Designing a minibinder for a Chloroflexota response regulator

The target was a two-component system response regulator from Chloroflexota.

Target sequence: MAERLKTILCIDDEPGILDLIELILKREGFNFVGVQGGRGGIAAVREVRPDLVLLDLMMPDVNGWEIYWQMKADVATENIPVIIVTVRAGSMDRVMAQQIAKVDDYVIKPFIPGELVRCIHEVLEQGRTQ

Starting binder sequence: QYRIYSKYSDVTLNVIPLKGGRFRVYPTFDNLPDVDDEEEKELVLDVAMLMRMFIEEEKDEISEETLEELEEVIEELVEKYDLEPEFEEFLNEQ

Predicted complex (target, then binder):
Amino acid sequence: MAERLKTILCIDDEPGILDLIELILKREGFNFVGVQGGRGGIAAVREVRPDLVLLDLMMPDVNGWEIYWQMKADVATENIPVIIVTVRAGSMDRVMAQQIAKVDDYVIKPFIPGELVRCIHEVLEQGRTQ
Amino acid sequence: QYRIYSKYSDVTLNVIPLKGGRFRVYPTFDNLPDVDDEEEKELVLDVAMLMRMFIEEEKDEISEETLEELEEVIEELVEKYDLEPEFEEFLNEQ
């Protein structure tokens, strides 16, 4: 099969989380790009042009919502689906995700690896049928 | 960026201008994002009011696409949180 592998980019300030997600996704046949911390996140998204972004909200240097909205403000990146993957489950983050930004999915840490993989496949499938 | 304080919230409305009168418009909250239901309702009302104020200020420049997007968000927030009386009161004070 000569089909191009999907590239998943993850922005998270915890290198252990990046290592774990890399292991999970490579096992599932994805290309993986890890970005430690939020400062370089939007530049990496623009350069890599991934098929999907996993985005943490809780980073000491940059609010993950700022990266999200920068992606949506650039025609080069606005159609890239985003899954929020974070420990943050506060009510206002849910309002943002569900009512205002209407993100593609929201996953709470700690996550079950199979659940993350399923969410990624479902989000990628939605983009393909549309 | 636009910012308004209410007596119950610290909501900042952030605006990124794009080409053709399009904008990306989103709130940020100064307090912790985990509030009780009454505080959530009050913050959501503030968001809806700020978005309406932004629309009015930019009505000569705002694209139809962005206007429709913002009005949909306002309408959905107002409906979901049963804010019609409060939002109508705000509109009448404009």
């Amino acid at each position: 099969m000569a089909e191009r592998l999907k590239t998943i980019l993850c922005i998270d300030d915890e290198p252990g989380i990046l290592d774990l997600i890399e292991l999970i996704l490579k096992r599932e046949g994805f290309n993986f790009v890890g970005v430690q911390g939020g400062r370089g996140g939007i530049a990496a998204v623009r350069e890599v042009r991934p098929d999907l972004v996993l985005l943490d909200l809780m980073m000491p240097d940059v609010n993950g919502w700022e990266i999200y909205w920068q992606m949506k403000a650039d025609v080069a990146t606005e159609n890239i689906p985003v899954i929020i993957v974070t420990v943050r489950a506060g009510s206002m983050d849910r309002v943002m995700a569900q009512q205002i930004a209407k993100v593609d999915d929201y996953v709470i840490k700690p996550f079950i690896p199979g659940e993350l993989v399923r969410c990624i496949h479902e989000v990628l499938e939605q983009g393909r049928t549309q | 960026q636009y910012r308004i304080y209410s007596k119950y919230s610290d909501v900042t409305l952030n605006v990124i201008p794009l080409k053709g009168g399009r904008f990306r418009v989103y709130p940020t909250f100064d307090n912790l994002p985990d509030v009780d239901d009454e505080e959530e309702k009050e913050l959501v009302l503030d968001v809806a009011m700020l978005m309406r104020m932004f629309i009015e200020e930019e009505k000569d420049e705002i694209s139809e696409e962005t206007l429709e997007e913002l009005e949909e968000v306002i309408e959905e927030l107002v409906e979901k949180y049963d804010l019609e009386p409060e939002f109508e009161e705000f509109l009448n004070e404009q």

Every structure and every effect on binding described here was computed rather than measured in an experiment.

The first design changed the binder's R to L at position 24 and E to W at position 40, and was predicted to destabilize the complex greatly. R24, on the third strand, had lain against the target's W69, K72 and A73, hydrogen bonded to the K72 backbone and formed a salt bridge with E78. E40, in the first helix, had touched the target's M92 and V95. Leucine cannot replace arginine's polar bonds, but no reliable binding pose emerged, and either change could have been responsible.

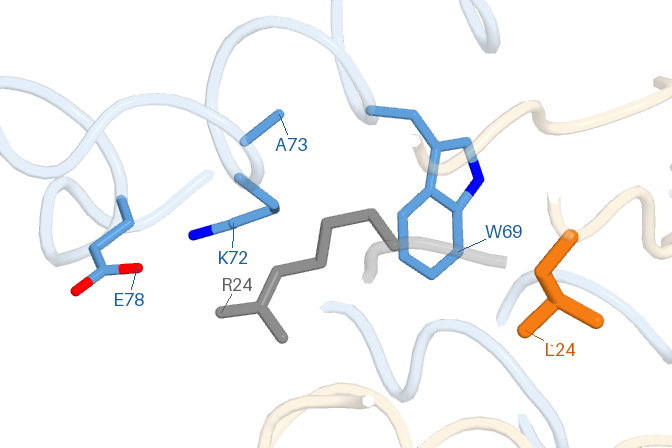
R to L at position 24, overlaid on the earlier pose, with the old side chain gray, the new one orange and target residues W69, K72, A73 and E78 blue. These views use one predicted model apiece and draw its polar contacts as dashes; some don't hold up in repeat predictions, and the text doesn't count them.

Again from the starting binder, Y to M at position 26, E to I at position 40 and E to Y at position 76 were expected to reduce affinity sharply. Y26 had rested on the target's W69, and E76, in the second helix, had paired with the target's K102. Losing that aromatic contact or that charge pair may have mattered, although the new binder could not be placed with confidence.

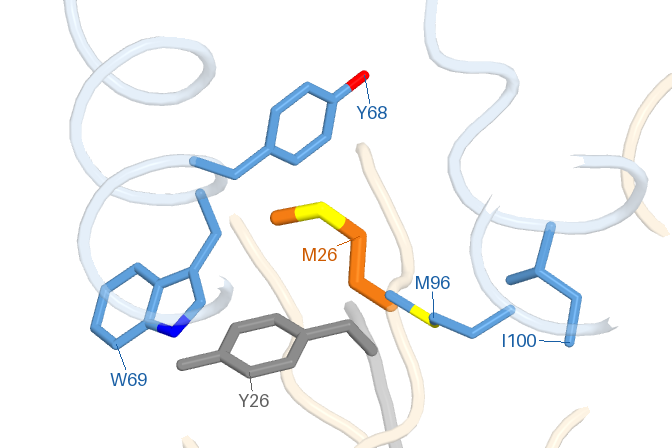
Y to M at position 26, with target residues Y68, W69, M96 and I100.

L to H at position 18, E to D at position 72 and K to R at position 80 were together predicted to be very damaging. The original residues had met the target's A73, K102 and Q99, respectively. Histidine is more polar than leucine, and aspartate has less reach for a salt bridge than glutamate, but an uncertain pose left both explanations open.

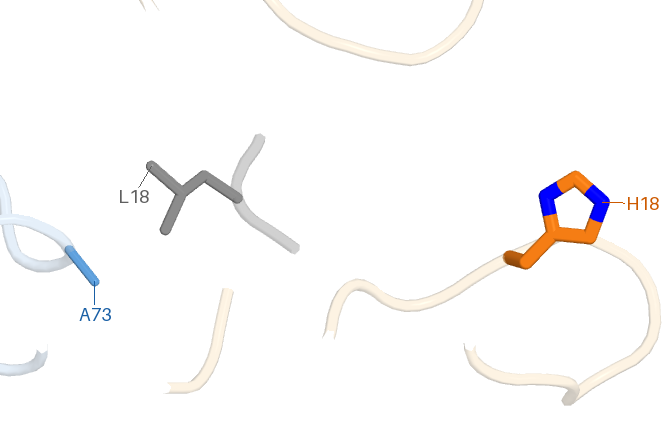
L to H at position 18, overlaid on the earlier pose beside target residue A73.

L to D at position 32 was predicted to stabilize the complex, and this became the best design so far. Neither side chain at this loop position made a lasting contact with the target, so the contacts did not explain the gain. Aspartate may simply have suited the loop's surroundings better than a hydrophobic residue.

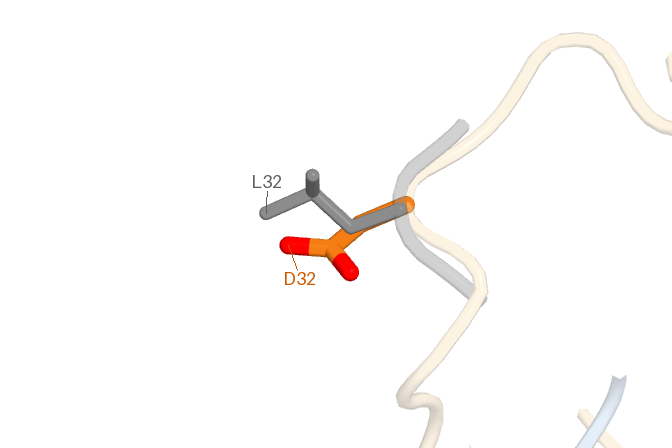
L to D at position 32, with no target residue near enough to show.

With D32 in place, Y to L at position 26 was expected to reduce affinity. Where tyrosine had touched the target's W69, leucine met W65, M96 and I100, and the binder shifted. Its R22 lost a salt bridge to the target's E78, its R24 lost the hydrogen bond to K72, and its D32 approached the target's similarly charged D93. The tyrosine, which was kept, probably helped set the binder's orientation.

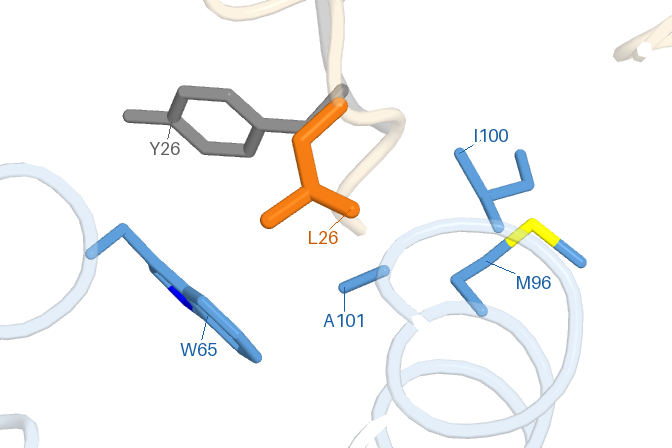
Y to L at position 26, with the old binder overlaid on the new pose near target residues W65, M96, I100 and A101.

V to A at position 35 was predicted to be tolerated, with no clear gain, and was not kept. Alanine gave up valine's contact with the target's M92 but preserved the backbone hydrogen bond to S91. Meanwhile, the binder's Y26 gained contacts with the target's E66 and M96. Either the valine side chain contributed little or these gains offset its loss.

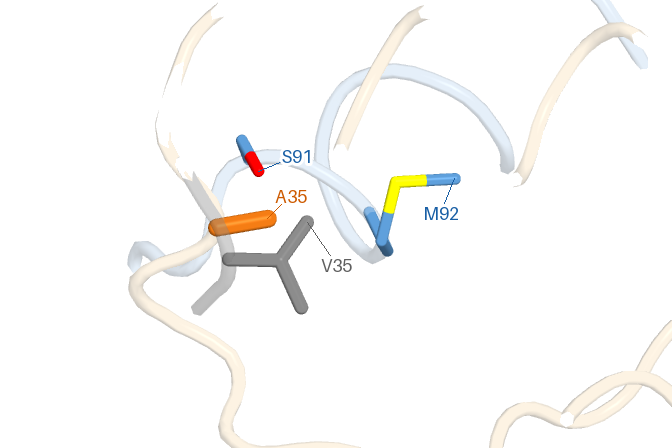
V to A at position 35, with target residues S91 and M92.

N to G at position 31 and M to F at position 51 were expected to enhance affinity, and both were carried forward. Position 31, in a loop, had no persistent target contact, while position 51, in the first helix, only grazed the target's I100 before and after. The binder's Y26 gained a contact with the target's M96. The benefit may have been indirect, and could not be assigned to either change.

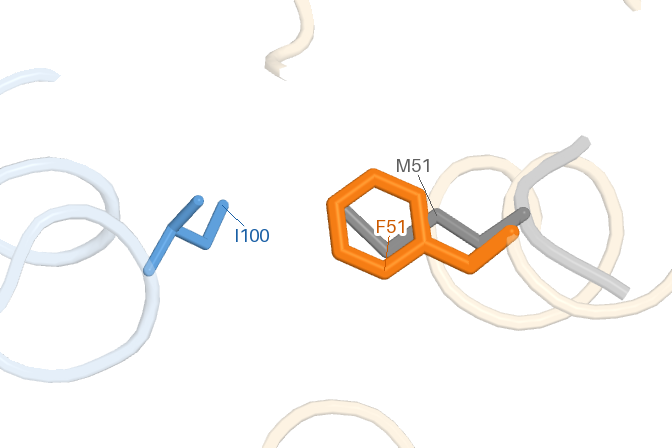
M to F at position 51, with target residue I100.

V to P at position 35 and V to I at position 73 were predicted to destabilize the complex severely, and the pair was dropped. V35 had bonded through its backbone to the target's S91, and V73 had touched the target's I100. Proline restricts the backbone and lacks an amide hydrogen, so it may have disrupted the loop, though there was no dependable pose to confirm this.

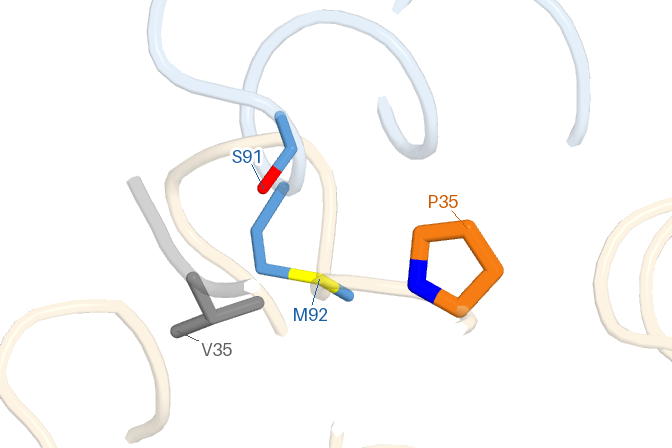
V to P at position 35, overlaid on the earlier pose near target residues S91 and M92.

The next design combined F to Y at position 29 with E to L at position 76, and was expected to reduce affinity greatly. F29 had packed against the target's M92, and E76 had formed a salt bridge with the target's K102. The changes added a hydroxyl at a hydrophobic contact and removed the charge from a polar one. No convincing pose resulted, and neither was kept.

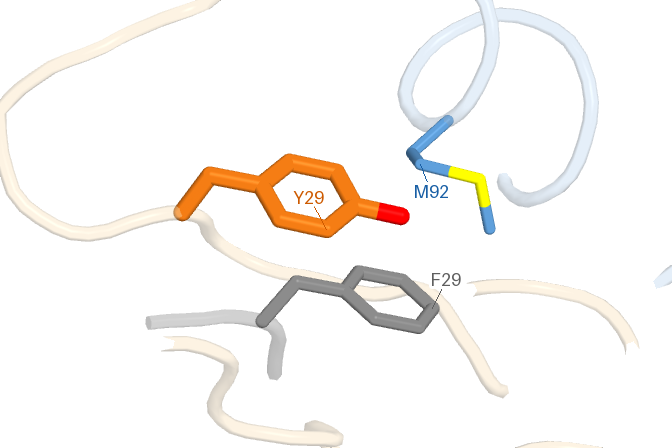
F to Y at position 29, overlaid on the earlier pose beside target residue M92.

K to E at position 7 was predicted to be highly damaging, so lysine stayed. This loop residue had made no regular contact with the target, and the variant's placement was uncertain, leaving no explanation in the contacts. Reversing a charge might have disturbed the fold or the electrostatics of an already acidic binder.

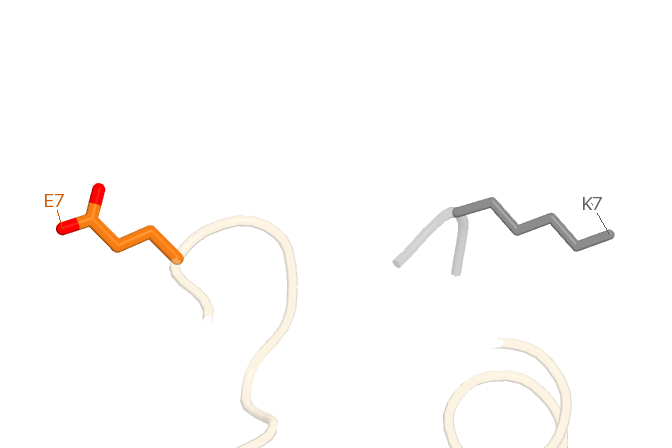
K to E at position 7, overlaid on the earlier pose, with no target residue near enough to show.

Q to G at position 1, D to P at position 30 and V to I at position 73 were predicted to be advantageous, giving a new best design so far. Only position 73 consistently touched the target, at I100, as it had before. Isoleucine may have filled that space better, or proline may have steadied the loop, but their effects were not separated. The result also made proline at position 35 the likelier culprit in the earlier design containing I73.

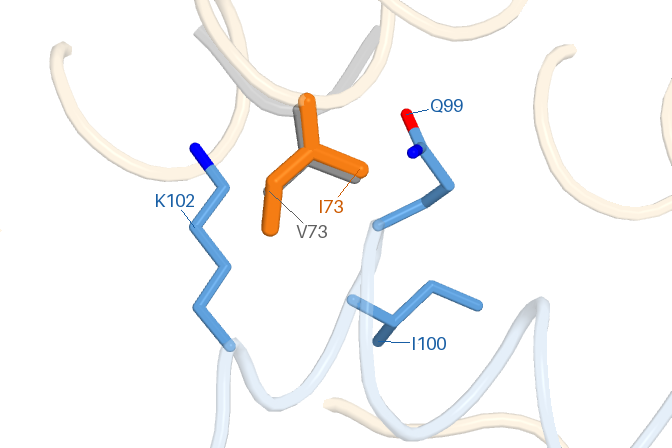
V to I at position 73, with target residues Q99, I100 and K102.

P to F at position 27 and F to R at position 29 were predicted to destabilize the complex greatly and were discarded. P27 had nestled against the target's M96 and I100, and F29 against M92. A bulky ring and a charged side chain plausibly fitted this hydrophobic patch poorly, although the complex could not be modelled reliably.

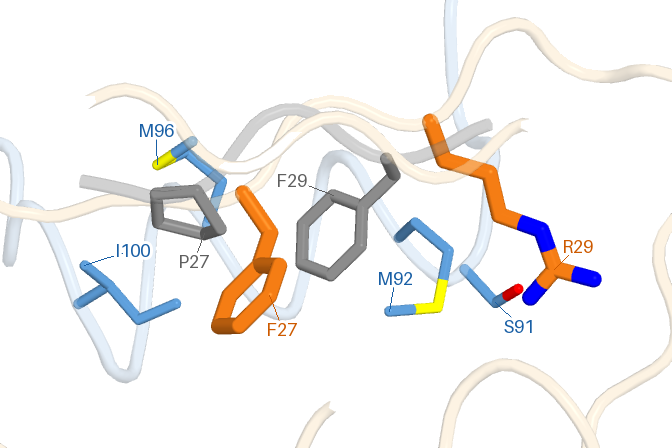
P to F at position 27 and F to R at position 29, overlaid on the earlier pose near target residues S91, M92, M96 and I100.

P to D at position 33 and L to I at position 43 were expected to leave affinity about the same, and were not adopted. D33 retained the backbone hydrogen bonds to the target's S91 and M92 and added a salt bridge to R88, but it also sat near the target's negative D93. Attraction and repulsion may have cancelled. I43 touched the target's M92 as leucine had.

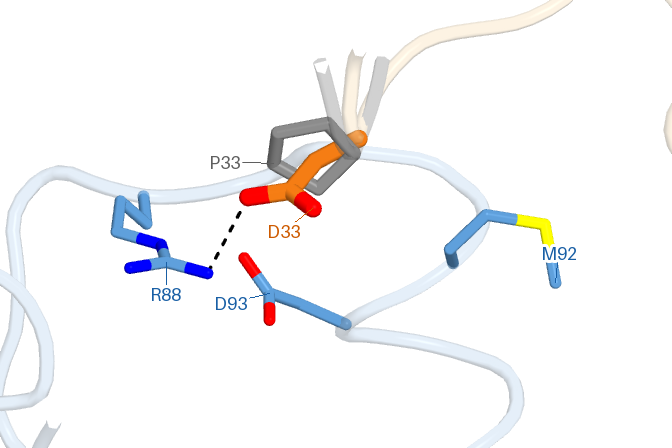
P to D at position 33, with target residues R88, M92 and D93.

V to M at position 44 was predicted to be damaging, and valine remained. Both side chains reached the target's V95 from the first helix. With methionine, however, the binder's R24 lost contact with W69, its E40 lost contact with M92, and its P33 lost a hydrogen bond to S91. The longer side chain may have nudged the surfaces apart.

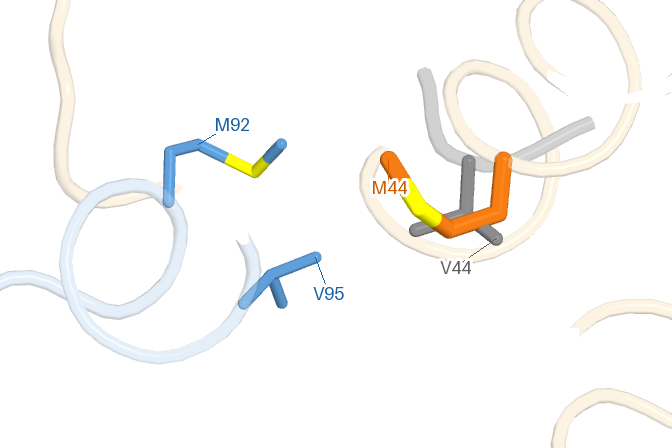
V to M at position 44, with target residues M92 and V95.

On its own, P to S at position 27 was expected to reduce affinity steeply, so proline was retained. No trustworthy pose was found. Since the design with phenylalanine here had also fared badly, proline's compact, nonpolar ring and constrained backbone may both have suited the target's M96 and I100.

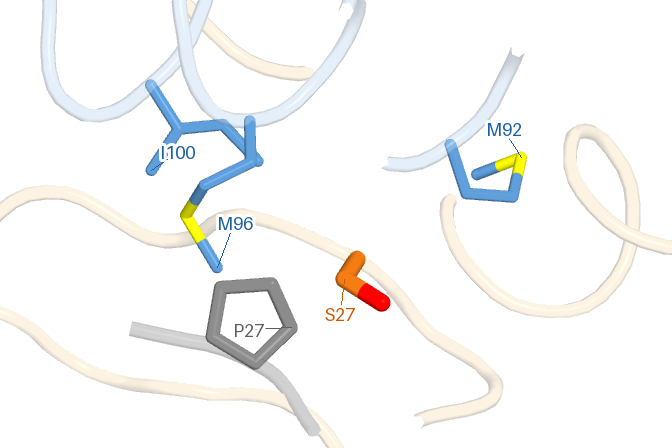
P to S at position 27, overlaid on the earlier pose near target residues M92, M96 and I100.

F to Y at position 29, this time alone, was predicted to destabilize the complex strongly and was rejected. Tyrosine still touched the target's M92, but the neighboring loop contacts changed. The binder's P33 lost hydrogen bonds to S91 and M92, and its D34 lost contact with G90. New contacts from the binder's D32 to G90 and M92 apparently did not compensate. An added hydroxyl seemed enough to unsettle the loop.

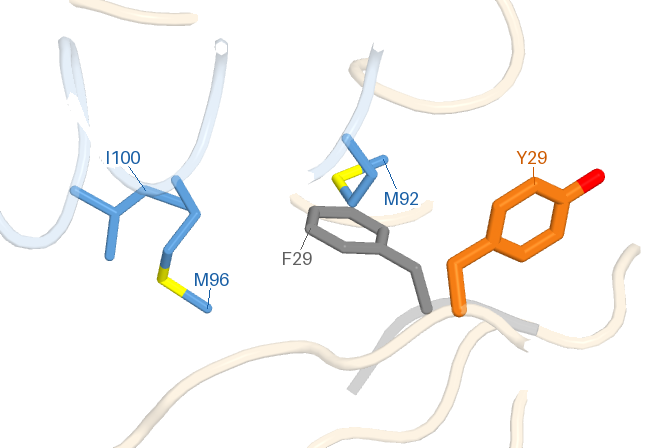
F to Y at position 29, with target residues M92, M96 and I100.

F to E at position 29 was predicted to be severely damaging, and phenylalanine stayed. Glutamate replaced the ring that had covered the target's M92 with a charge, and the binder had no well-defined placement. Together with the tyrosine and arginine designs, this suggested that the site favored a fully nonpolar side chain.

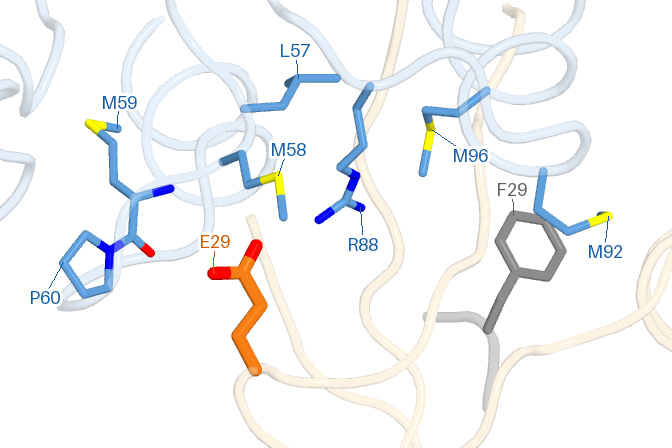
F to E at position 29, overlaid on the earlier pose among target residues including M59, R88, M92 and M96.

R to Y at position 22, L to W at position 43 and E to F at position 72 were expected to reduce affinity greatly and were not kept. R22 and E72 had formed salt bridges with the target's E78 and K102, respectively, while L43 had touched its M92. Lost charges or added bulk could have been responsible, but the pose was too uncertain to tell.

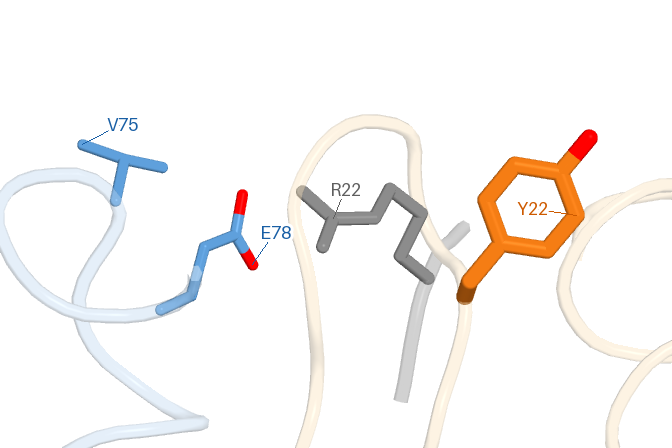
R to Y at position 22, overlaid on the earlier pose near target residues V75 and E78.

The best design overall carried Q to G at position 1, D to P at position 30, N to G at position 31, L to D at position 32, M to F at position 51 and V to I at position 73. Together, these were predicted to stabilize the complex greatly relative to the start, with a confidently modelled interface.

Final binder sequence: GYRIYSKYSDVTLNVIPLKGGRFRVYPTFPGDPDVDDEEEKELVLDVAMLFRMFIEEEKDEISEETLEELEEIIEELVEKYDLEPEFEEFLNEQ

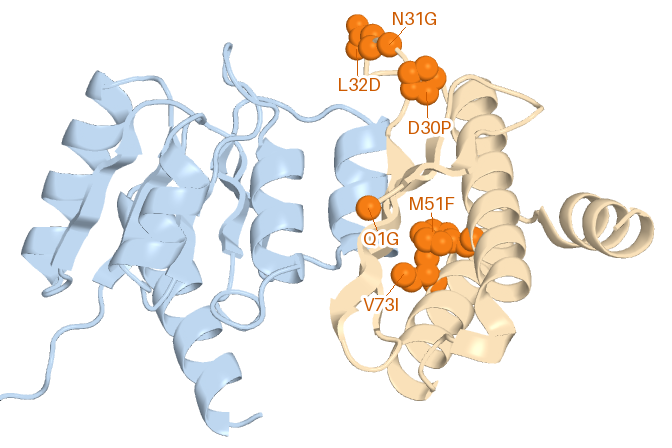
The whole final complex, with the target pale blue, the binder pale orange and side chains that differ from the start as orange spheres.

The predictions favored a binder that covered the target's M92, V95, M96 and I100 with closely fitting nonpolar side chains. Single changes gave the strongest support to proline at binder position 27 and phenylalanine at 29, and also favored valine over methionine at 44. The binder's L43 and I73 added to this cover, while its Y26 against the target's W69 was preferred to leucine. Binder positions 33 and 35 supplied backbone hydrogen bonds to the target's S91 and M92, and tolerated side chain changes that preserved those bonds.

Around this patch, the favored designs kept R22 and R24 opposite the target's E78, and E72 and E76 opposite its K102, although none of these was changed alone. The predictions argued against polar residues at binder positions 27 and 29, extra length at 44, glutamate at 7 and, less certainly, proline at 35. The predicted gains came from designs that preserved the main contacts and mostly altered residues with little direct contact, including loop positions 30 to 32.